Engineer: Which surface of the target does the binder cover?

Analyst: A patch on a thiol-disulfide isomerase/thioredoxin from Scopulibacillus, made of loops and neighbouring parts of helices and strands.

Engineer: The target sequence is: MKELSEHHFEASKADRDAALFFISPFCGTCQLAEKMLKVAVMTINPDLNVYKCRVSEWQRKVKDLRIHSVPCLVILQHGEVKDILYAFESVPKLCKVLGNFT

The starting antibody Fv is: VH: EVQLVESGGGVVQPGGSLRLSCAASGFNLHSNMMSWIRQAPGKGLEWVSGIIEGGNEIYYRDSVKGRFTISRDNSRKTLYLQMNSLRAEDTAVYYCARLNFDDFGQSDESYWGQGTTVTVSS VL: DIVMTQTPLSLPVTPGEPASISCRSNQDLLFLAGFNLLEWYLQKPGQSPRLLIYKADKIGSGVPDRFSGSGAGTDFTLRISRVEAEDVGVYYCMQLFTIPITFGQGTKVDIK

Modelled complex:
């Protein structure tokens, strides 16, 4: 899963479909969530634009979207927020969320 | 009960090597960032290195990069710091620490060992 | 790297009186809505650091309620409402916002 900074994301100017996976290196539950998300992406479509986003490099977007917890998955469609997920619960649930993305 | 116990400190000449160990119990080592933090005599605290399980995410402060290697053995629940090309300025007490936060937790998430002393002198 | 600056560096105290220690970062430590990744530690002589305050204002487990933390963004304060003799040691602030983890210089608290 490729890491993306807010600066790099904003420079793209494209209306695009993407999943932004917000984490911190000090977040105890983020490792399990990443493992589950990787499995779900491989199951649905390995070519999905899913990016790992460190909160410390995304302060403006995190504030604007009022992200209140990590791990957090933000689904963008045509550059707009379509879903924000905090409860990773299971790989099947992640597949359902990602399936709606495609 | 969370417990961290460091060992492997000692006296070594400049240019020498030491390997520090941190035995961990009471939590799952591979689910947290583990760090080495040091304190030179009469000085403040300084983060040295950290490792996150499963992602091969390893970090070093610039002054030790290339000389120190952090690693872990999840089956033995042990964190290591291999220190090569030691210098006098590496003289310190070395602490193993789990520095972490939990959005759901009702308790603090930061735990420290007792420290192990490294002395680099001729 | 985030620079953490503590003031004062030395704080002589009289038991029973209040004490305050300031910590300033050169970068905003607000992590998510509602919390700052700033911790306070006490290191007593010959001991490892002990957590006092996490997320800037949450009291650690087993920490006496005379300790409190406040502040947000770049400015943080540790307050001891009534200093006791056992509170002697060096106090550190630490940011857990990003890598590398960084500490303030320490504030040595001693009885006058």
């Amino acid at each position: 899963m490729k890491e993306l900074s807010e600066h790099h994301f904003e420079a793209s100017k494209a209306d695009r479909d993407a999943a932004l996976f917000f984490i911190s290196p000090f977040c105890g539950t983020c490792q399990l969530a990443e493992k589950m998300l990787k499995v779900a992406v491989m199951t649905i479509n390995p070519d999905l634009n899913v990016y790992k986003c460190r909160v410390s490099e995304w302060q403006r977007k995190v504030k604007d979207l009022r992200i209140h917890s990590v791990p957090c998955l933000v689904i963008l469609q045509h550059g707009e927020v379509k879903d924000i997920l905090y409860a990773f619960e299971s790989v099947p649930k992640l597949c359902k969320v990602l399936g709606n993305f495609t | 009960e969370v417990q961290l116990v460091e060992s492997g400190g000692g006296v070594v000449q400049p240019g020498g090597s030491l390997r520090l160990s941190c035995a961990a119990s009471g939590f799952n080592l591979h689910s947290n960032m583990m760090s080495w933090i040091r304190q030179a005599p009469g000085k403040g605290l300084e983060w040295v290195s950290g490792i996150i399980e499963g992602g091969n995410e390893i970090y070093y402060r610039d002054s030790v990069k290339g000389r120190f290697t952090i690693s872990r053995d999840n089956s033995r629940k042990t964190l290591y710091l291999q220190m090569n090309s030691l210098r006098a300025e590496d003289t310190a007490v070395y602490y193993c620490a789990r520095l972490n936060f939990d959005d759901f937790g009702q308790s603090d998430e930061s735990y420290w060992g007792q420290g192990t002393t490294v002395t680099v002198s001729s | 790297d985030i620079v953490m600056t503590q003031t004062p560096l030395s704080l002589p105290v009289t038991p029973g009186e209040p004490a305050s220690i300031s910590c300033r970062s050169n970068q905003d430590l607000l992590f998510l809505a509602g919390f700052n990744l700033l911790e306070w530690y006490l290191q007593k002589p010959g001991q490892s650091p002990r957590l006092l305050i996490y997320k800037a204002d949450k009291i650690g487990s087993g920490v006496p309620d005379r300790f409190s933390g406040s502040g947000a963004g770049t400015d943080f304060t540790l307050r001891i409402s009534r200093v006791e003799a056992e509170d002697v040691g060096v106090y550190y602030c630490m940011q857990l916002f990003t890598i590398p983890i960084t500490f303030g210089q320490g504030t040595k608290v001693d009885i006058k």

Analyst: Numbering is sequential along each chain, and residues without a heavy-chain or light-chain label are the target's. Every structure and outcome here is inferred from a computer model, not measured.

Engineer: Categorise heavy-chain F101L+D102A: affinity-enhancing, reducing or neutral?

Analyst: Strongly affinity-reducing, by prediction. Heavy-chain Phe101 lies against Ser24, Phe26, Cys27 and Val70, while its neighbour has no stable contact. The mutant cannot be placed reliably, so losing the ring is only a suspected cause.

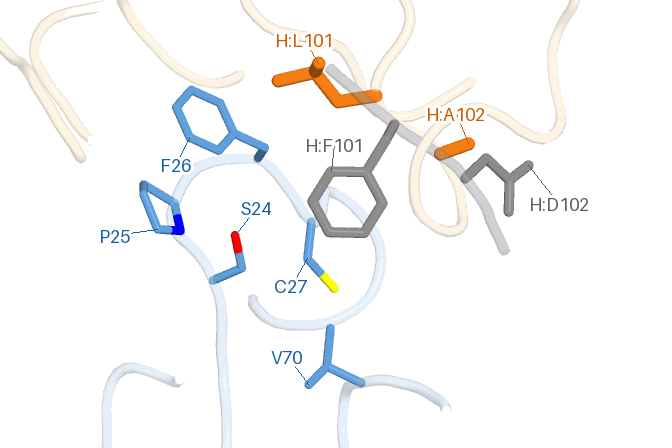
Heavy-chain F101L+D102A near Phe26, Cys27 and Val70, with old side chains gray, new ones orange and target residues blue. The close-ups each come from a single predicted structure, whose polar contacts are dashed; the text goes by what most predictions agree on, which may be fewer bonds.

Engineer: What happens to binding with heavy-chain N100G plus light-chain T98D?

Analyst: It probably improves, making this the incumbent. Glycine trades a hydrogen bond to the Gly28 backbone for a faint touch on Phe26. Aspartate keeps threonine's hydrogen bond to Ser56 and nestles against it. Arg54 loses its heavy-chain partners, but nearby negative charge may suit it. Neither mutation can claim the credit alone.

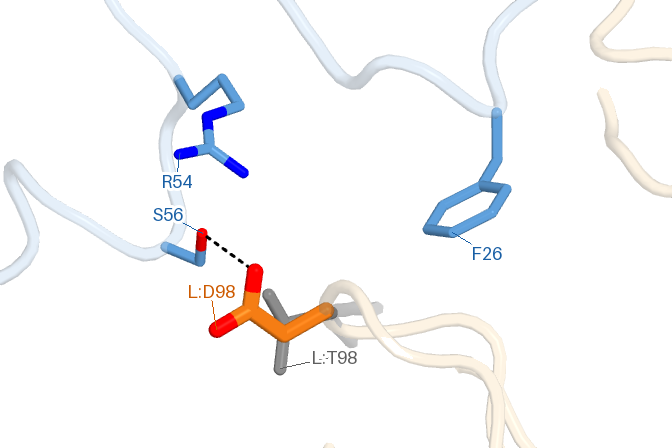
Light-chain T98D with Phe26, Arg54 and Ser56.

Engineer: Would heavy-chain M33L plus light-chain F97Y be an upgrade?

Analyst: No, a steep predicted downgrade. The methionine rests on Phe26 and the phenylalanine on Ser56 and Gln59. Branching or an added hydroxyl might disturb that fit, but the model finds no dependable arrangement to inspect.

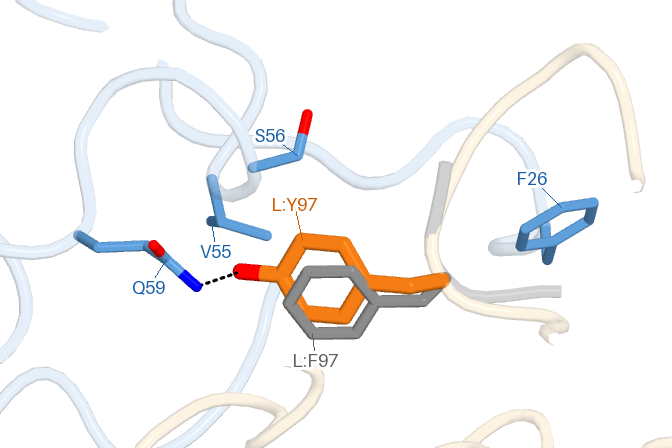
Light-chain F97Y with Val55, Ser56 and Gln59.

Engineer: Predict how heavy-chain D102A plus light-chain F97Y affects complex formation.

Analyst: It is predicted to be disfavoured. Tyrosine hydrogen-bonds to Gln59, but the binder moves. Alanine lacks the backbone hydrogen bond that heavy-chain Asp102 makes with Thr29 in the incumbent, and heavy-chain Phe101 loses its own to Phe26. Those losses may outweigh the gain.

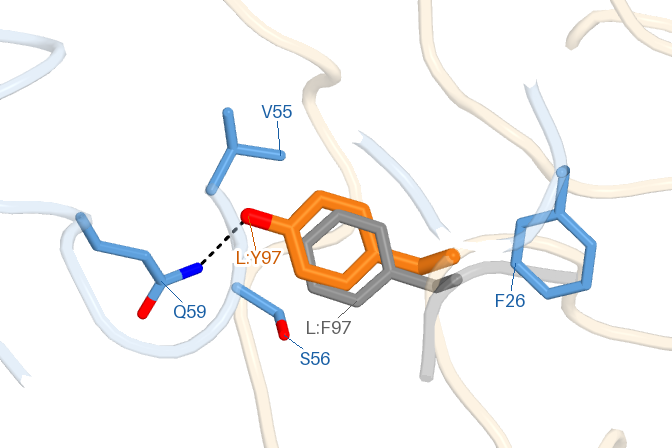
Light-chain F97Y with Ser56 and Gln59.

Engineer: Would heavy-chain I52L+E53A make the binder better?

Analyst: Probably not; it looks worse. Leucine covers Pro25 and Gln31 as isoleucine does. Alanine merely grazes Gln31 and forfeits glutamate's salt bridge with Lys35, the likelier cost.

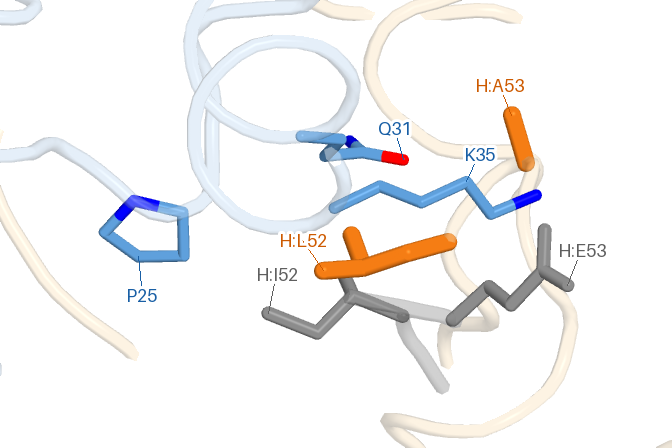
Heavy-chain I52L+E53A with Pro25, Gln31 and Lys35.

Engineer: Does heavy-chain E57T plus light-chain A33N push affinity up or down?

Analyst: Neither way, in the prediction. Threonine gives up a salt bridge with Lys52, escapes the like charge of Glu3 and hydrogen-bonds to Gln31. Asparagine reaches the His68 backbone, where alanine has no lasting contact. The binder resettles, and gains and losses may cancel, so the incumbent stays.

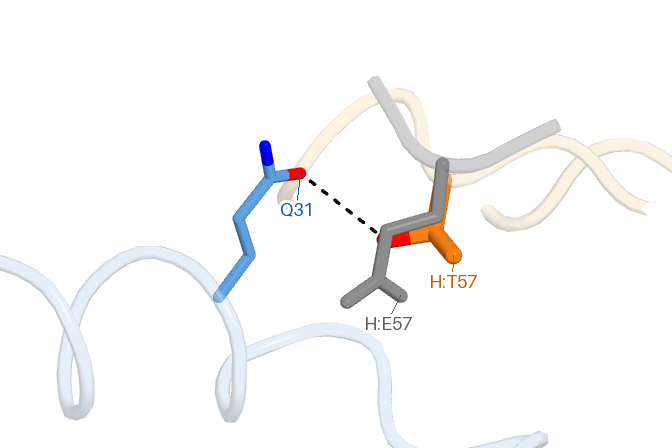
Heavy-chain E57T with Gln31, the old binder overlaid on the new pose.

Engineer: How would you categorise heavy-chain D102V plus light-chain I99L?

Analyst: As predicted to reduce affinity. Leucine preserves isoleucine's contacts with Pro25 and Phe26, whereas valine loses the backbone hydrogen bond to Thr29. Since that bond uses no side-chain atoms, aspartate may help by shaping the heavy-chain CDR3 loop.

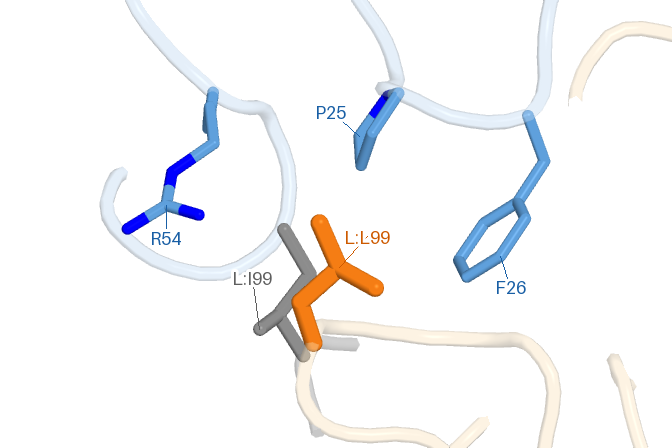
Light-chain I99L with Pro25, Phe26 and Arg54.

Engineer: What becomes of binding with heavy-chain L99Y+F104M?

Analyst: It probably deteriorates. Tyrosine loses leucine's slight contact with Phe26. Methionine abandons the phenylalanine's place against the target's Leu32 and only brushes Ser69 and Val70. A flexible chain may cover that hydrophobic helix residue less well than a ring.

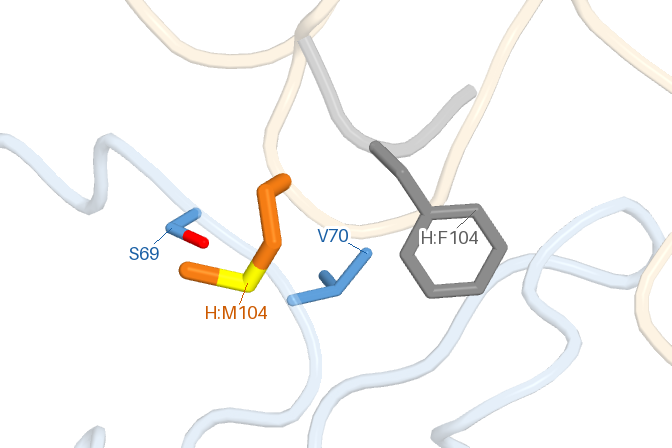
Heavy-chain F104M with Ser69 and Val70, the old binder overlaid on the new pose.

Engineer: Suppose someone swaps in light-chain F31Y+F97I. An upgrade?

Analyst: No, a major downgrade in the model. The first ring sits against Ser24, Val55 and Val70, the second against Ser56 and Gln59. A hydroxyl among valines could be costly, as could losing a flat ring, but without a trustworthy mutant structure these are guesses.

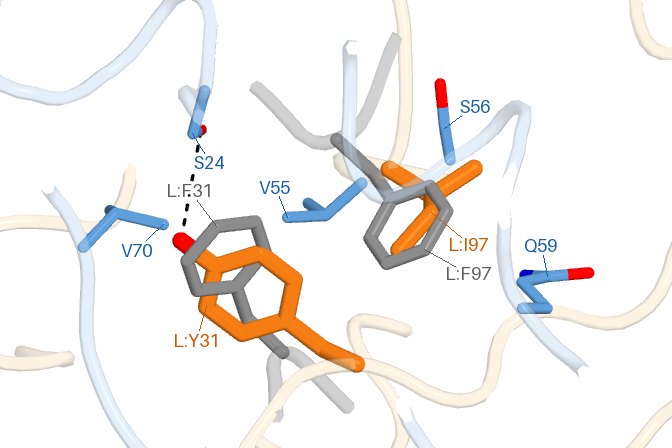
Light-chain F31Y+F97I with Val55, Ser56, Gln59 and Val70.

Engineer: What do you predict for complex formation with light-chain L32I+A33N?

Analyst: It is predicted to be strongly favoured, and this becomes the incumbent. The binder repositions: isoleucine keeps leucine's contacts with His68 and Ser69, leaves Val55, Val62 and Ile67, and reaches Val70. Asparagine replaces an idle alanine, hydrogen-bonding to Ser69 and the backbones of His68 and Val70. Its amide seems suited to this loop's polar groups, though A33N brings no net gain alongside heavy-chain E57T, so context may matter.

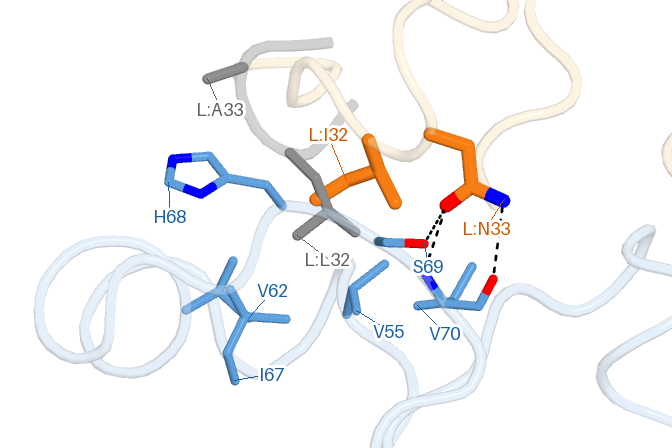
Light-chain L32I+A33N with His68, Ser69 and Val70.

Engineer: Would heavy-chain E57T+F101L make a better binder?

Analyst: Probably not; it looks far worse. Threonine again exchanges the Lys52 salt bridge for a hydrogen bond to Gln31, and the binder slides. Leucine retains Phe26 but loses the phenylalanine's contacts with Ser24 and Cys27 and its backbone bonds to Phe26 and Gly28. The larger ring may hold these loops in register.

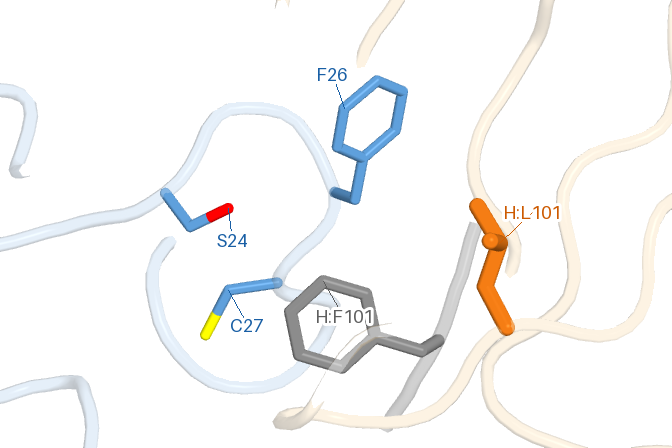
Heavy-chain F101L with Ser24, Phe26 and Cys27.

Engineer: Your opinion on light-chain L96K+F97Y: affinity up or down?

Analyst: Sharply down, the model says. Leucine lies against Phe26, which lysine hardly reaches; a charged side chain seems a poor substitute beside that ring. Tyrosine keeps Ser56 and hydrogen-bonds to Gln59 but leaves Val55 as the binder shifts.

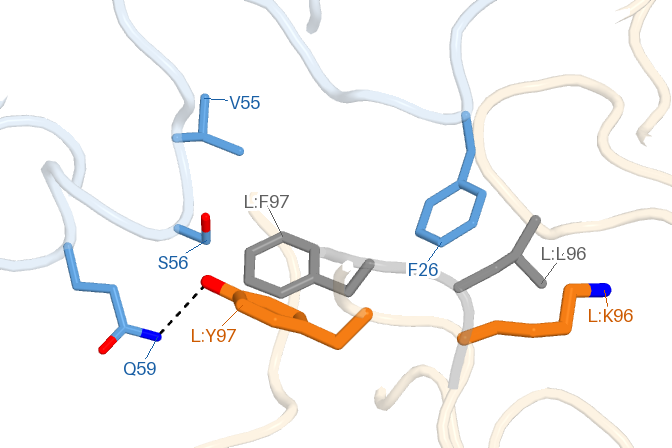
Light-chain L96K+F97Y with Phe26, Val55, Ser56 and Gln59.

Engineer: Categorise heavy-chain D102A plus light-chain F97Y on the present incumbent.

Analyst: Strongly affinity-reducing, as modelled. Alanine loses aspartate's packing and backbone bond with Thr29, and tyrosine again swaps Val55 for Gln59. In the altered orientation, heavy-chain Phe104 also leaves the target's Leu32, suggesting a looser hold on that helix.

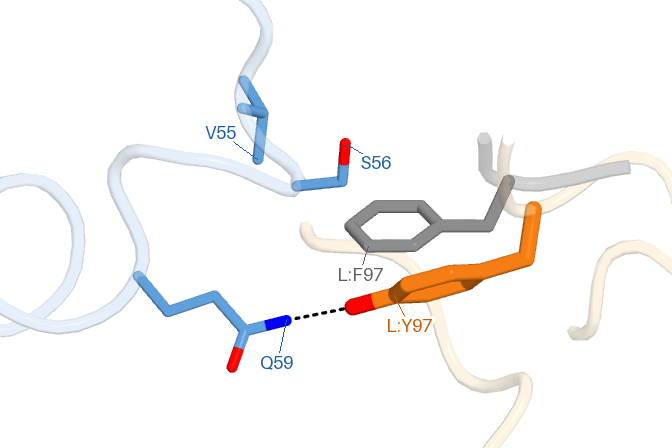
Light-chain F97Y with Val55, Ser56 and Gln59.

Engineer: What happens to binding with heavy-chain E57T plus light-chain I99S?

Analyst: It probably deteriorates badly. Threonine again takes Gln31 in place of Lys52. Serine still touches Phe26 but loses isoleucine's contact with Pro25, and heavy-chain Tyr59 moves onto both. A small polar residue may be inadequate for these nonpolar rings.

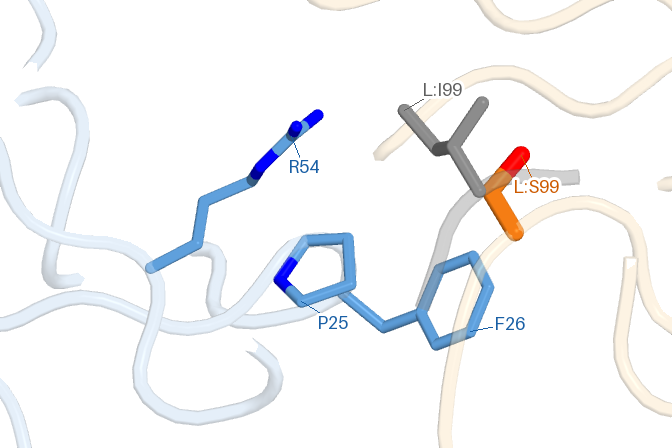
Light-chain I99S with Pro25, Phe26 and Arg54.

Engineer: And would heavy-chain G100K plus light-chain F97Y be an upgrade?

Analyst: No, a large predicted downgrade. Lysine finds no steady partner where glycine skims Phe26, and tyrosine repeats its exchange of Val55 for Gln59. Heavy-chain contacts with Gly28 and Gln31 rearrange, perhaps to accommodate the added bulk. Every mutant containing F97Y fares worse, though it never appears alone.

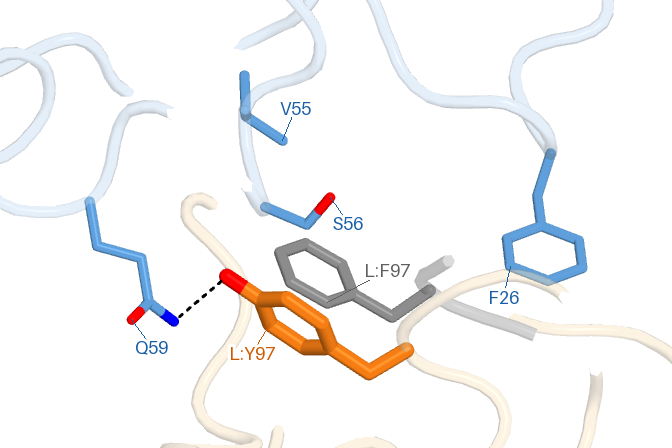
Light-chain F97Y with Phe26, Val55, Ser56 and Gln59.

Engineer: Which design is best overall?

Analyst: The one carrying heavy-chain N100G and light-chain L32I+A33N+T98D. Its predicted binding is far better than the starting antibody's, and its interface is confidently modelled.

Its sequence is: VH: EVQLVESGGGVVQPGGSLRLSCAASGFNLHSNMMSWIRQAPGKGLEWVSGIIEGGNEIYYRDSVKGRFTISRDNSRKTLYLQMNSLRAEDTAVYYCARLGFDDFGQSDESYWGQGTTVTVSS VL: DIVMTQTPLSLPVTPGEPASISCRSNQDLLFINGFNLLEWYLQKPGQSPRLLIYKADKIGSGVPDRFSGSGAGTDFTLRISRVEAEDVGVYYCMQLFDIPITFGQGTKVDIK

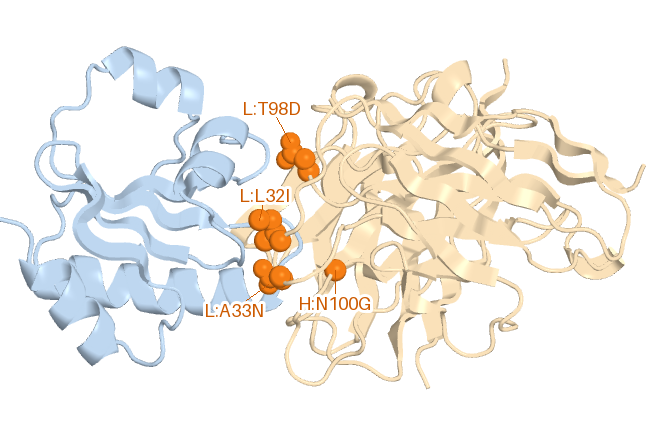
The whole final complex, target pale blue and binder pale orange, with side chains that differ from the start as orange spheres.

Engineer: So what does this target want from a binder?

Analyst: The predictions favour hydrophobic cover around Phe26, from heavy-chain Met33, Ile52 and Phe101 and light-chain Leu96, Ile99 and Ile101, with a small glycine at heavy-chain 100. Heavy-chain Asp102 and Phe104 hold the adjoining helix at Thr29 and Leu32, while light-chain Phe97 covers Val55 and Ser56. The loop from His68 to Val70 suits a branched hydrophobe beside a hydrogen-bonding amide, light-chain Ile32 and Asn33. Acidic side chains meet the surrounding positive charges: heavy-chain Glu53 and Glu57 pair with Lys35 and Lys52, and light-chain Asp98 and Asp28 with Arg54 and Lys63.

With the caution that mutations come in pairs, the predictions argue against replacing the contacting phenylalanines, even with tyrosine, putting lysine or serine beside Phe26, or making heavy-chain Glu53 or Asp102 nonpolar.